Antibody Fv mutations against an ArnR1-like winged helix-turn-helix protein

Target, an ArnR1-like winged helix-turn-helix domain-containing protein from a marine sediment metagenome (possibly one domain of it): MRRNDLDICADILRITRDGAKKTHIVYKANLNFNMIKRYLKRLIGGELLTLADGHYTATNRGLSWLSRYEDLSYVSAMSPEAAAIVV

Starting Fv: VH: DVQLVESGGGLVQPGGSRKLSCAASGFTFSDYNFHWVRQAPEMGLEWVAYIHQSGGIKYYGDTVKGRFTISRDNPKNTLFLQMTSLRSEDTAMYYCARSQPLRSLSSPYGWYWGQGTSVTVSS VL: NIMLTQSPSSLAVSAGERVTMSCKSTQSLELFDDDNQALAWYQQKPGQSPKLLIYWASNRASGVPDRFTGSGSGTDFTLTINSVQPEDLAVYYCHQQADTSTFGGGTKLEIK

Here is the predicted structure of the unmutated complex.
Amino acid sequence: MRRNDLDICADILRITRDGAKKTHIVYKANLNFNMIKRYLKRLIGGELLTLADGHYTATNRGLSWLSRYEDLSYVSAMSPEAAAIVV
Amino acid sequence: DVQLVESGGGLVQPGGSRKLSCAASGFTFSDYNFHWVRQAPEMGLEWVAYIHQSGGIKYYGDTVKGRFTISRDNPKNTLFLQMTSLRSEDTAMYYCARSQPLRSLSSPYGWYWGQGTSVTVSS
Amino acid sequence: NIMLTQSPSSLAVSAGERVTMSCKSTQSLELFDDDNQALAWYQQKPGQSPKLLIYWASNRASGVPDRFTGSGSGTDFTLTINSVQPEDLAVYYCHQQADTSTFGGGTKLEIK
Repeated sequence: MRRNDLDICADILRITRDGAKKTHIVYKANLNFNMIKRYLKRLIGGELLTLADGHYTATNRGLSWLSRYEDLSYVSAMSPEAAAIVV
Repeated sequence: DVQLVESGGGLVQPGGSRKLSCAASGFTFSDYNFHWVRQAPEMGLEWVAYIHQSGGIKYYGDTVKGRFTISRDNPKNTLFLQMTSLRSEDTAMYYCARSQPLRSLSSPYGWYWGQGTSVTVSS
Repeated sequence: NIMLTQSPSSLAVSAGERVTMSCKSTQSLELFDDDNQALAWYQQKPGQSPKLLIYWASNRASGVPDRFTGSGSGTDFTLTINSVQPEDLAVYYCHQQADTSTFGGGTKLEIK
């Protein structure tokens, strides 16, 4: 299944939790150098990511966003029966 | 007020060891990457070492690799450079530097420097 | 590693003169698009630590006089001092952060 923009942003934030160079992000997120520029610029502009010394690092705001993204993905994966019990 | 204050320099014998400190104040220390940079008398700047804010990524210049170790104590807001097997070529002013991260596309993007501490390696 | 070559290594001028100095990199310093050049200029006065003058190739840091102008892109960058003042006596370094950071060799400016 093809990733949407939010899936790619989540992948980048996951990879950059403890810092990563651009080439590492491109490799691990299965992107190319043209695609990566748009996402990195968007994430820095949204204050979810910082850049220093050639290393990209997810901010606390970025990690909070990632946590909410993962929670939504978890709820979507729950079976209807398990979800009914919780509710 | 941002401050970086290096200490621990002085005269040391060749083959000796020395640990430099950089005390930081006026900002959240754990949010920043740090560098050590040295400058021999009447010479240019030579990058020495780097440590990422996570503490898990470190790099060293080729001339010091294997002899110097960068470390950080985030609770104490302190950066360190452990130097061993010192040589006369290591004589320099040693600066710590804080990377100013790019937090928006319009923000300043550069380093804030301490005042330096002098290390002289001589018999 | 991205190498930076500065020229000239030194120059001497009279106060009021215009000076230019060059920084050339072995690889492009563009980060995201053509406008985002990961190049900075530092001024180091005698007995002092380096101070940031220019970031993103052309943006003056806070408190930096208008006479300092940074320009260039890709691999070729220039620092210009439009009317040199006596207090501009310093060594000027370019610095890249497109990858593992590196410094140029410096350009020493003396005032006659």

The site ran from a helix (L40, K41, I44) across strands (L51, H55, T57) to loops carrying D18, G19, K21 and D53. VH N33, H35, S99 and W111 hydrogen-bonded to D53, while VH L102 and VL F32 covered nonpolar surface around I44. Antibody residues are marked VH or VL and numbered sequentially along each chain; unmarked residues are the target's.

All structures and binding effects here, however plausible, are computed predictions, not measurements. Each step mutated the parent sequence, the best design up to then.

In step 1, with VH H52->D, VH I57->L and VL L31->Y, affinity was predicted to decrease. No reliable pose emerged. VH H52 had lain against D18, G19 and T57, hydrogen-bonding to T57 and the D18 backbone, and an aspartate there may have been repelled by D18. The other mutations, facing G19 and L51, could also have contributed.

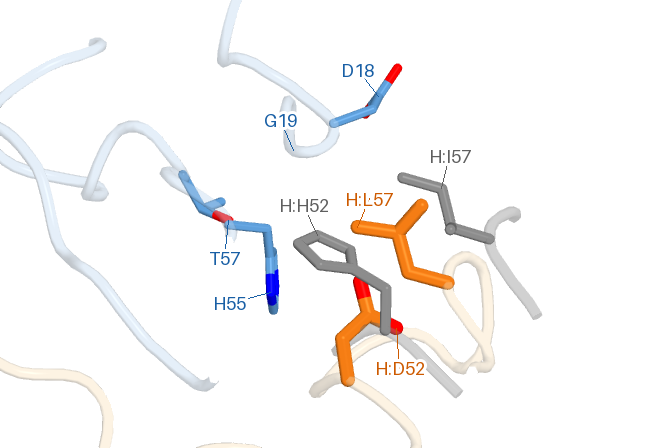
VH I57->L and VH H52->D beside D18, G19, H55 and T57, with old side chains gray, new ones orange and target residues blue. In every panel, a dashed line is a polar contact in that particular model; a bond that most other predictions lack is treated as absent in the text.

Step 2, VH S54->R, VH I57->L and VH Y109->F, gave roughly unaltered computed binding. The long arginine traded serine's hold on D18 for hydrogen bonds to N60 and the backbones of R17 and A58. Leucine covered G19 as isoleucine had, and phenylalanine made no steady contact. VH Y50 and H52 lost hydrogen bonds, so gains and losses may have cancelled. The parent stayed.

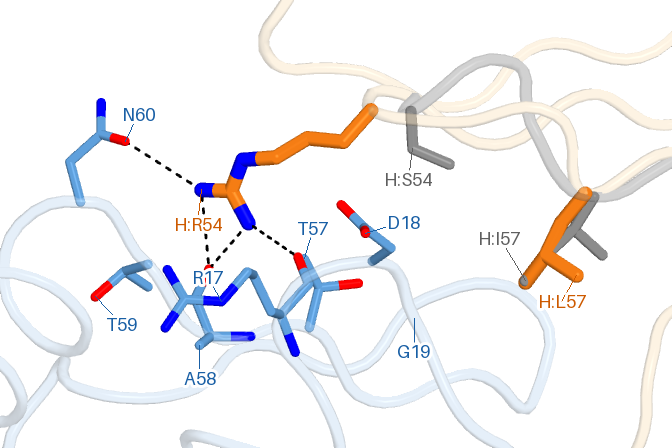
VH S54->R and VH I57->L near R17, D18, G19, T57 and N60.

For step 3, VH S104->R, VL N36->H and VL Q97->T, the predicted call was better. Serine in CDR-H3 had only grazed I44, whereas arginine reached E47 and formed a salt bridge. VL T97 gained a backbone-to-backbone hydrogen bond with G54, and VL position 36 stayed out of contact. Either new interaction could explain the gain. All three mutations were carried forward.

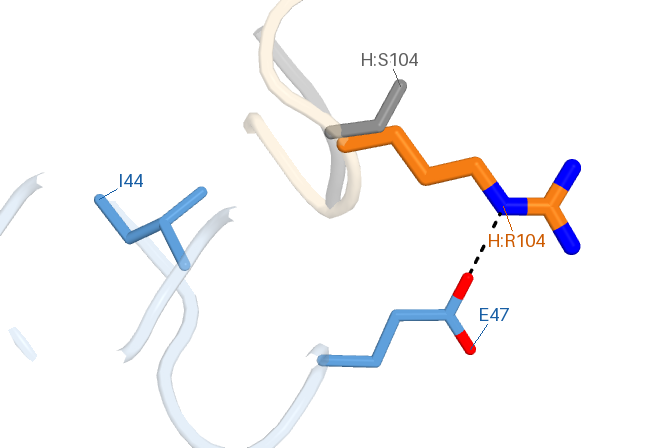
VH S104->R with I44 and E47.

Step 4 entered VH Y109->S and VL D34->P, with a modelled effect favorable for binding. The tyrosine had rested on L51 and A52 and hydrogen-bonded to the D53 backbone. Neither new residue held the target, and VL E30 lost a salt bridge to K37, so the contacts did not explain the improvement. Both mutations joined the parent sequence.

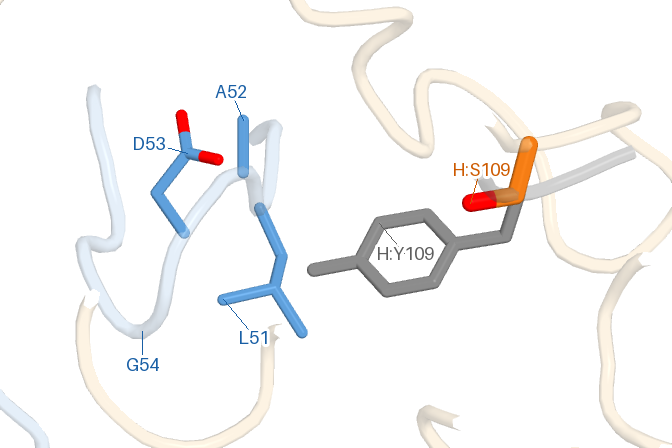
VH Y109->S beside L51, A52, D53 and G54.

The predicted effect of step 5, VH P101->E and VL D33->E, judged against the parent, was a large reduction in binding. VH E101 gained a hydrogen bond to T50, and VL E33 kept the salt bridge to K41. However, VH R104 lost its packing against E47, and VH L105 against I44 and G45. The proline, though hardly touching the target, may have held CDR-H3 in shape.

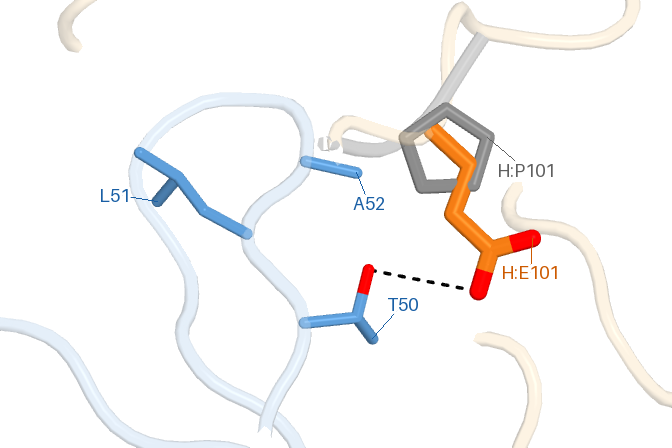
VH P101->E beside T50, L51 and A52.

In step 6, given VH N33->D and VL N59->T, affinity was expected to fall sharply. The complex could not be modelled with confidence. VH N33 had hydrogen-bonded to D53, and aspartate would set one negative charge against another. That seemed the likelier cause, since VL N59 had no steady contact.

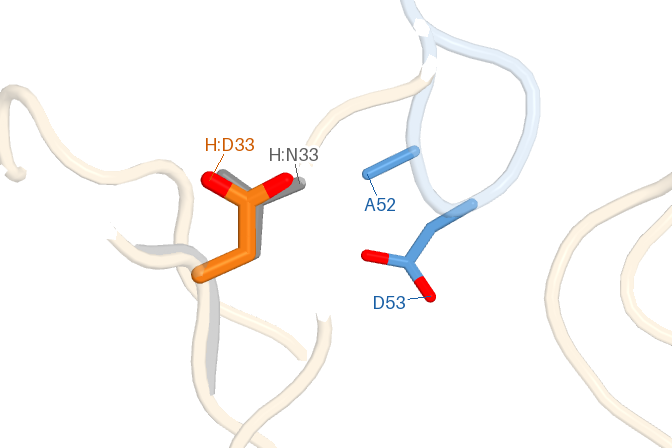
VH N33->D near A52 and D53, with the variant laid onto the parent's pose.

Computed for step 7, VH Y50->S, VH R103->W and VL T97->Y, was much weaker binding. The pose was uncertain. Serine removed a ring that had lain against D53 and H55, while bulky aromatics replaced the residues meeting T50 and G54. Lost packing, crowding or both may have been responsible.

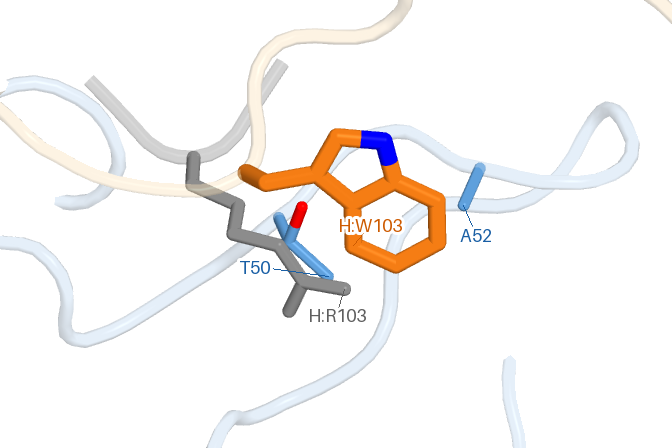
VH R103->W with T50 and A52.

Step 8, VH N33->L, VH S54->N and VH Y59->F, drew a predicted call of far worse. Leucine touched A52 but could not hydrogen-bond to D53, asparagine let go of D18, and phenylalanine kept H55 but not K21. The pose shifted, pulling VH H52 off T57 and VH I57 off G19. Together, the mutations apparently loosened the grip of CDR-H2.

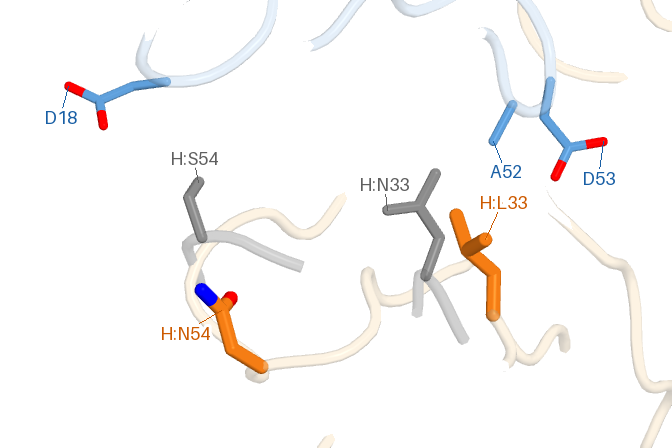
VH N33->L and VH S54->N near D18, A52 and D53.

The entry for step 9, VH N33->K, VH H35->N and VH R103->W, was modelled as strongly unfavorable for binding. No dependable pose was found. Lysine might seem a natural partner for D53, but two of that aspartate's hydrogen-bond partners changed at once, and fit may have mattered more than charge. Tryptophan beside T50 was also a suspect, as in step 7.

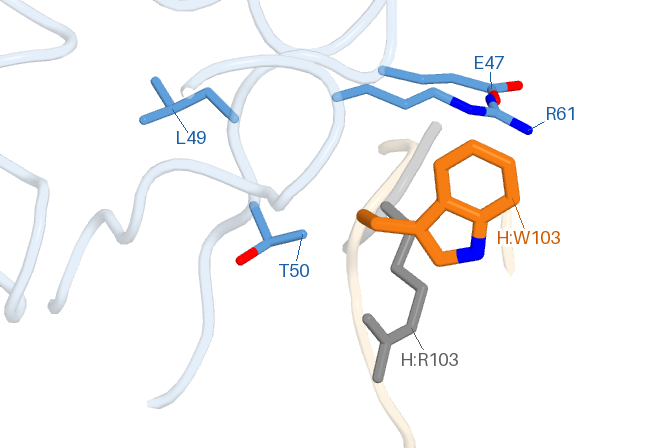
VH R103->W near E47, L49, T50 and R61, with the variant laid onto the parent's pose.

In step 10, the predicted effect of VL F32->W and VL T100->Y was about neutral relative to the parent. Tryptophan covered K41, I44, L51 and Y56 as phenylalanine had, exchanging L40 for K37, so this patch seemed to accept either ring. The tyrosine, where threonine had only brushed D53, bonded backbone to backbone with it and leaned on H55. VH Y59 lost K21 and H55, perhaps offsetting that. Neither mutation was kept.

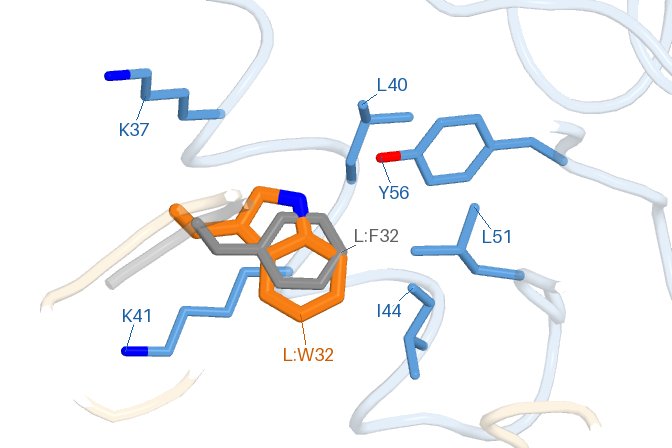
VL F32->W among K37, L40, K41, I44, L51 and Y56.

With step 11, VH N33->V, VH Y50->T and VL T100->K, affinity was expected to drop. Valine and threonine scarcely reached D53, the tyrosine's hold on H55 vanished, and lysine found no steady partner. VH H35 also lost D53. New CDR-L1 contacts with K37, K41 and L51 apparently did not compensate.

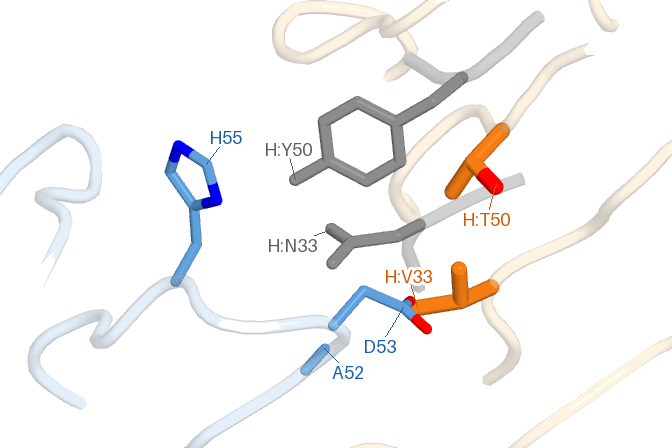
VH Y50->T and VH N33->V beside A52, D53 and H55.

Step 12, VH G56->N, VH Y59->E and VL N59->T, gave tighter computed binding. Where tyrosine had packed against K21 and H55, glutamate formed a salt bridge with the lysine and a hydrogen bond with the histidine, plausibly the main gain. VH N56 only skimmed D18, and VL T59 made no steady contact. The gain came despite lost hydrogen bonds from VH N33 and Y50. All three mutations entered the parent. The tolerance of VL T59 here pointed further to VH N33->D in step 6.

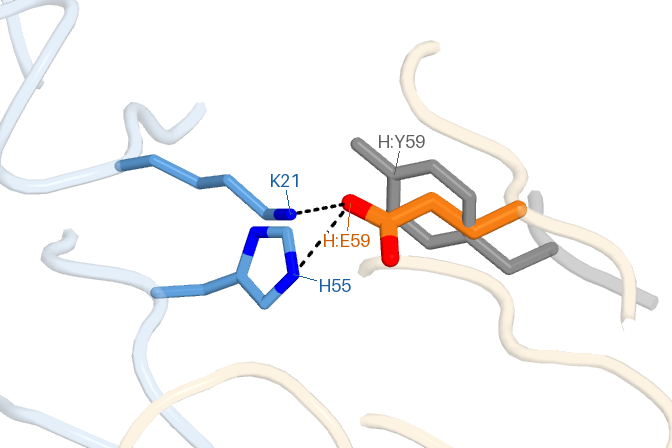
VH Y59->E with K21 and H55.

On step 13, VH I57->G and VH E59->G, the predicted call was far worse. Losing both side chains uncovered G19 and removed the glutamate's bonds to K21 and H55, and glycines may also have made CDR-H2 floppier. VH N33 regained D53, but VH W111, VL T97 and VL T100 lost contacts with it.

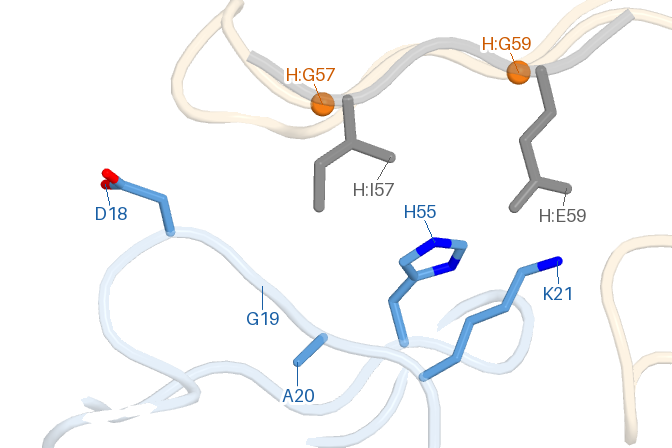
VH I57->G and VH E59->G near D18, G19, A20, K21 and H55.

Step 14 entered VH Y50->S, VH S99->R and VL D33->S, with a computed effect strongly unfavorable for binding. The variant had no trustworthy pose. It gave up the ring against H55 and the acid paired with K41, and arginine may have been too large for serine's place beside D53. The causes could not be separated.

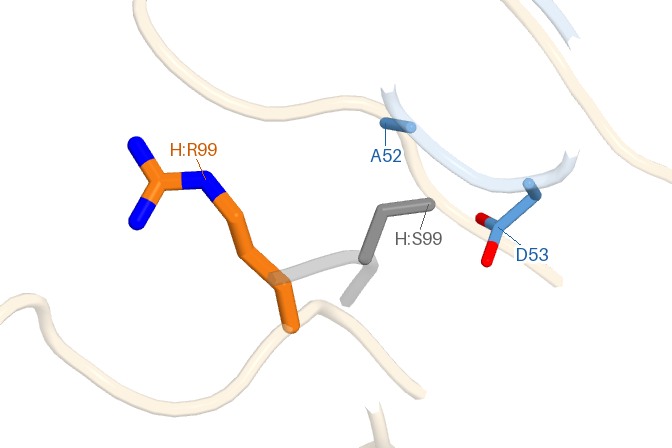
VH S99->R near A52 and D53, with the variant laid onto the parent's pose.

Judged against the parent, the predicted effect of step 15, VH Q53->K and VH E59->Y, was a reduction in binding. Lysine lay on T57, which glutamine had only grazed, but VH H52 lost D18 and G19. The restored tyrosine packed against K21 and H55 without glutamate's salt bridge or hydrogen bond. This supported glutamate at VH position 59 without isolating its effect.

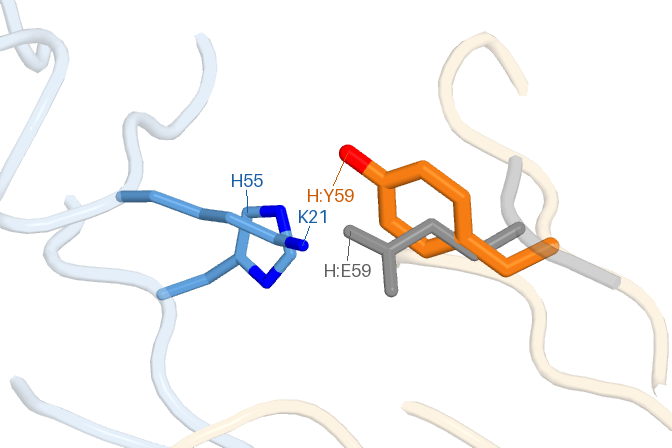
VH E59->Y with K21 and H55.

The best design was that of step 12, predicted to bind far better than the start, with a confidently modelled interface. It carried VH G56->N, Y59->E, S104->R and Y109->S, and VL D34->P, N36->H, N59->T and Q97->T.

Final Fv: VH: DVQLVESGGGLVQPGGSRKLSCAASGFTFSDYNFHWVRQAPEMGLEWVAYIHQSGNIKEYGDTVKGRFTISRDNPKNTLFLQMTSLRSEDTAMYYCARSQPLRRLSSPSGWYWGQGTSVTVSS VL: NIMLTQSPSSLAVSAGERVTMSCKSTQSLELFDPDHQALAWYQQKPGQSPKLLIYWASTRASGVPDRFTGSGSGTDFTLTINSVQPEDLAVYYCHQTADTSTFGGGTKLEIK

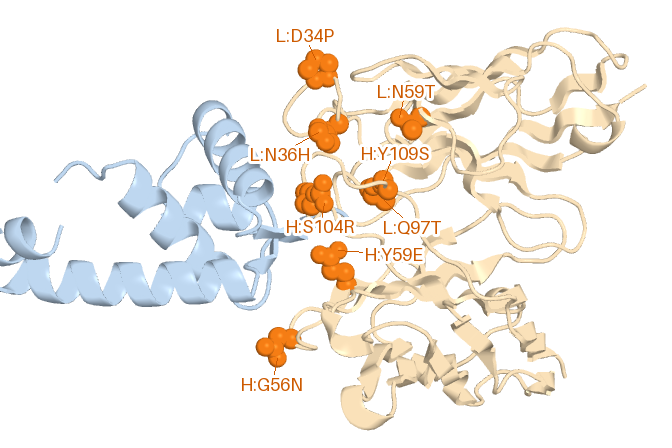
The final complex, with the target pale blue, the Fv pale orange and side chains differing from the start as orange spheres.

Although no mutation was tested alone, the predictions favored neutral hydrogen-bond donors around D53 (VH H35, S99, W111) and opposite charges around the rim: acids at VH 59 and VL 99 for K21, an acid at VL 33 for K41, and arginine at VH 104 for E47. They favored leucines at VH 102 and 105 and an aromatic at VL 32 over the I44 and L51 patch, tyrosine at VH 50 against H55, histidine at VH 52 between D18 and T57, and an aliphatic residue at VH 57 over G19. They argued against acids next to D18 or D53, bulky additions near D53 or T50, shrinking VH Y50, stripping the side chains at VH 57 and 59, and replacing VH N33 or P101.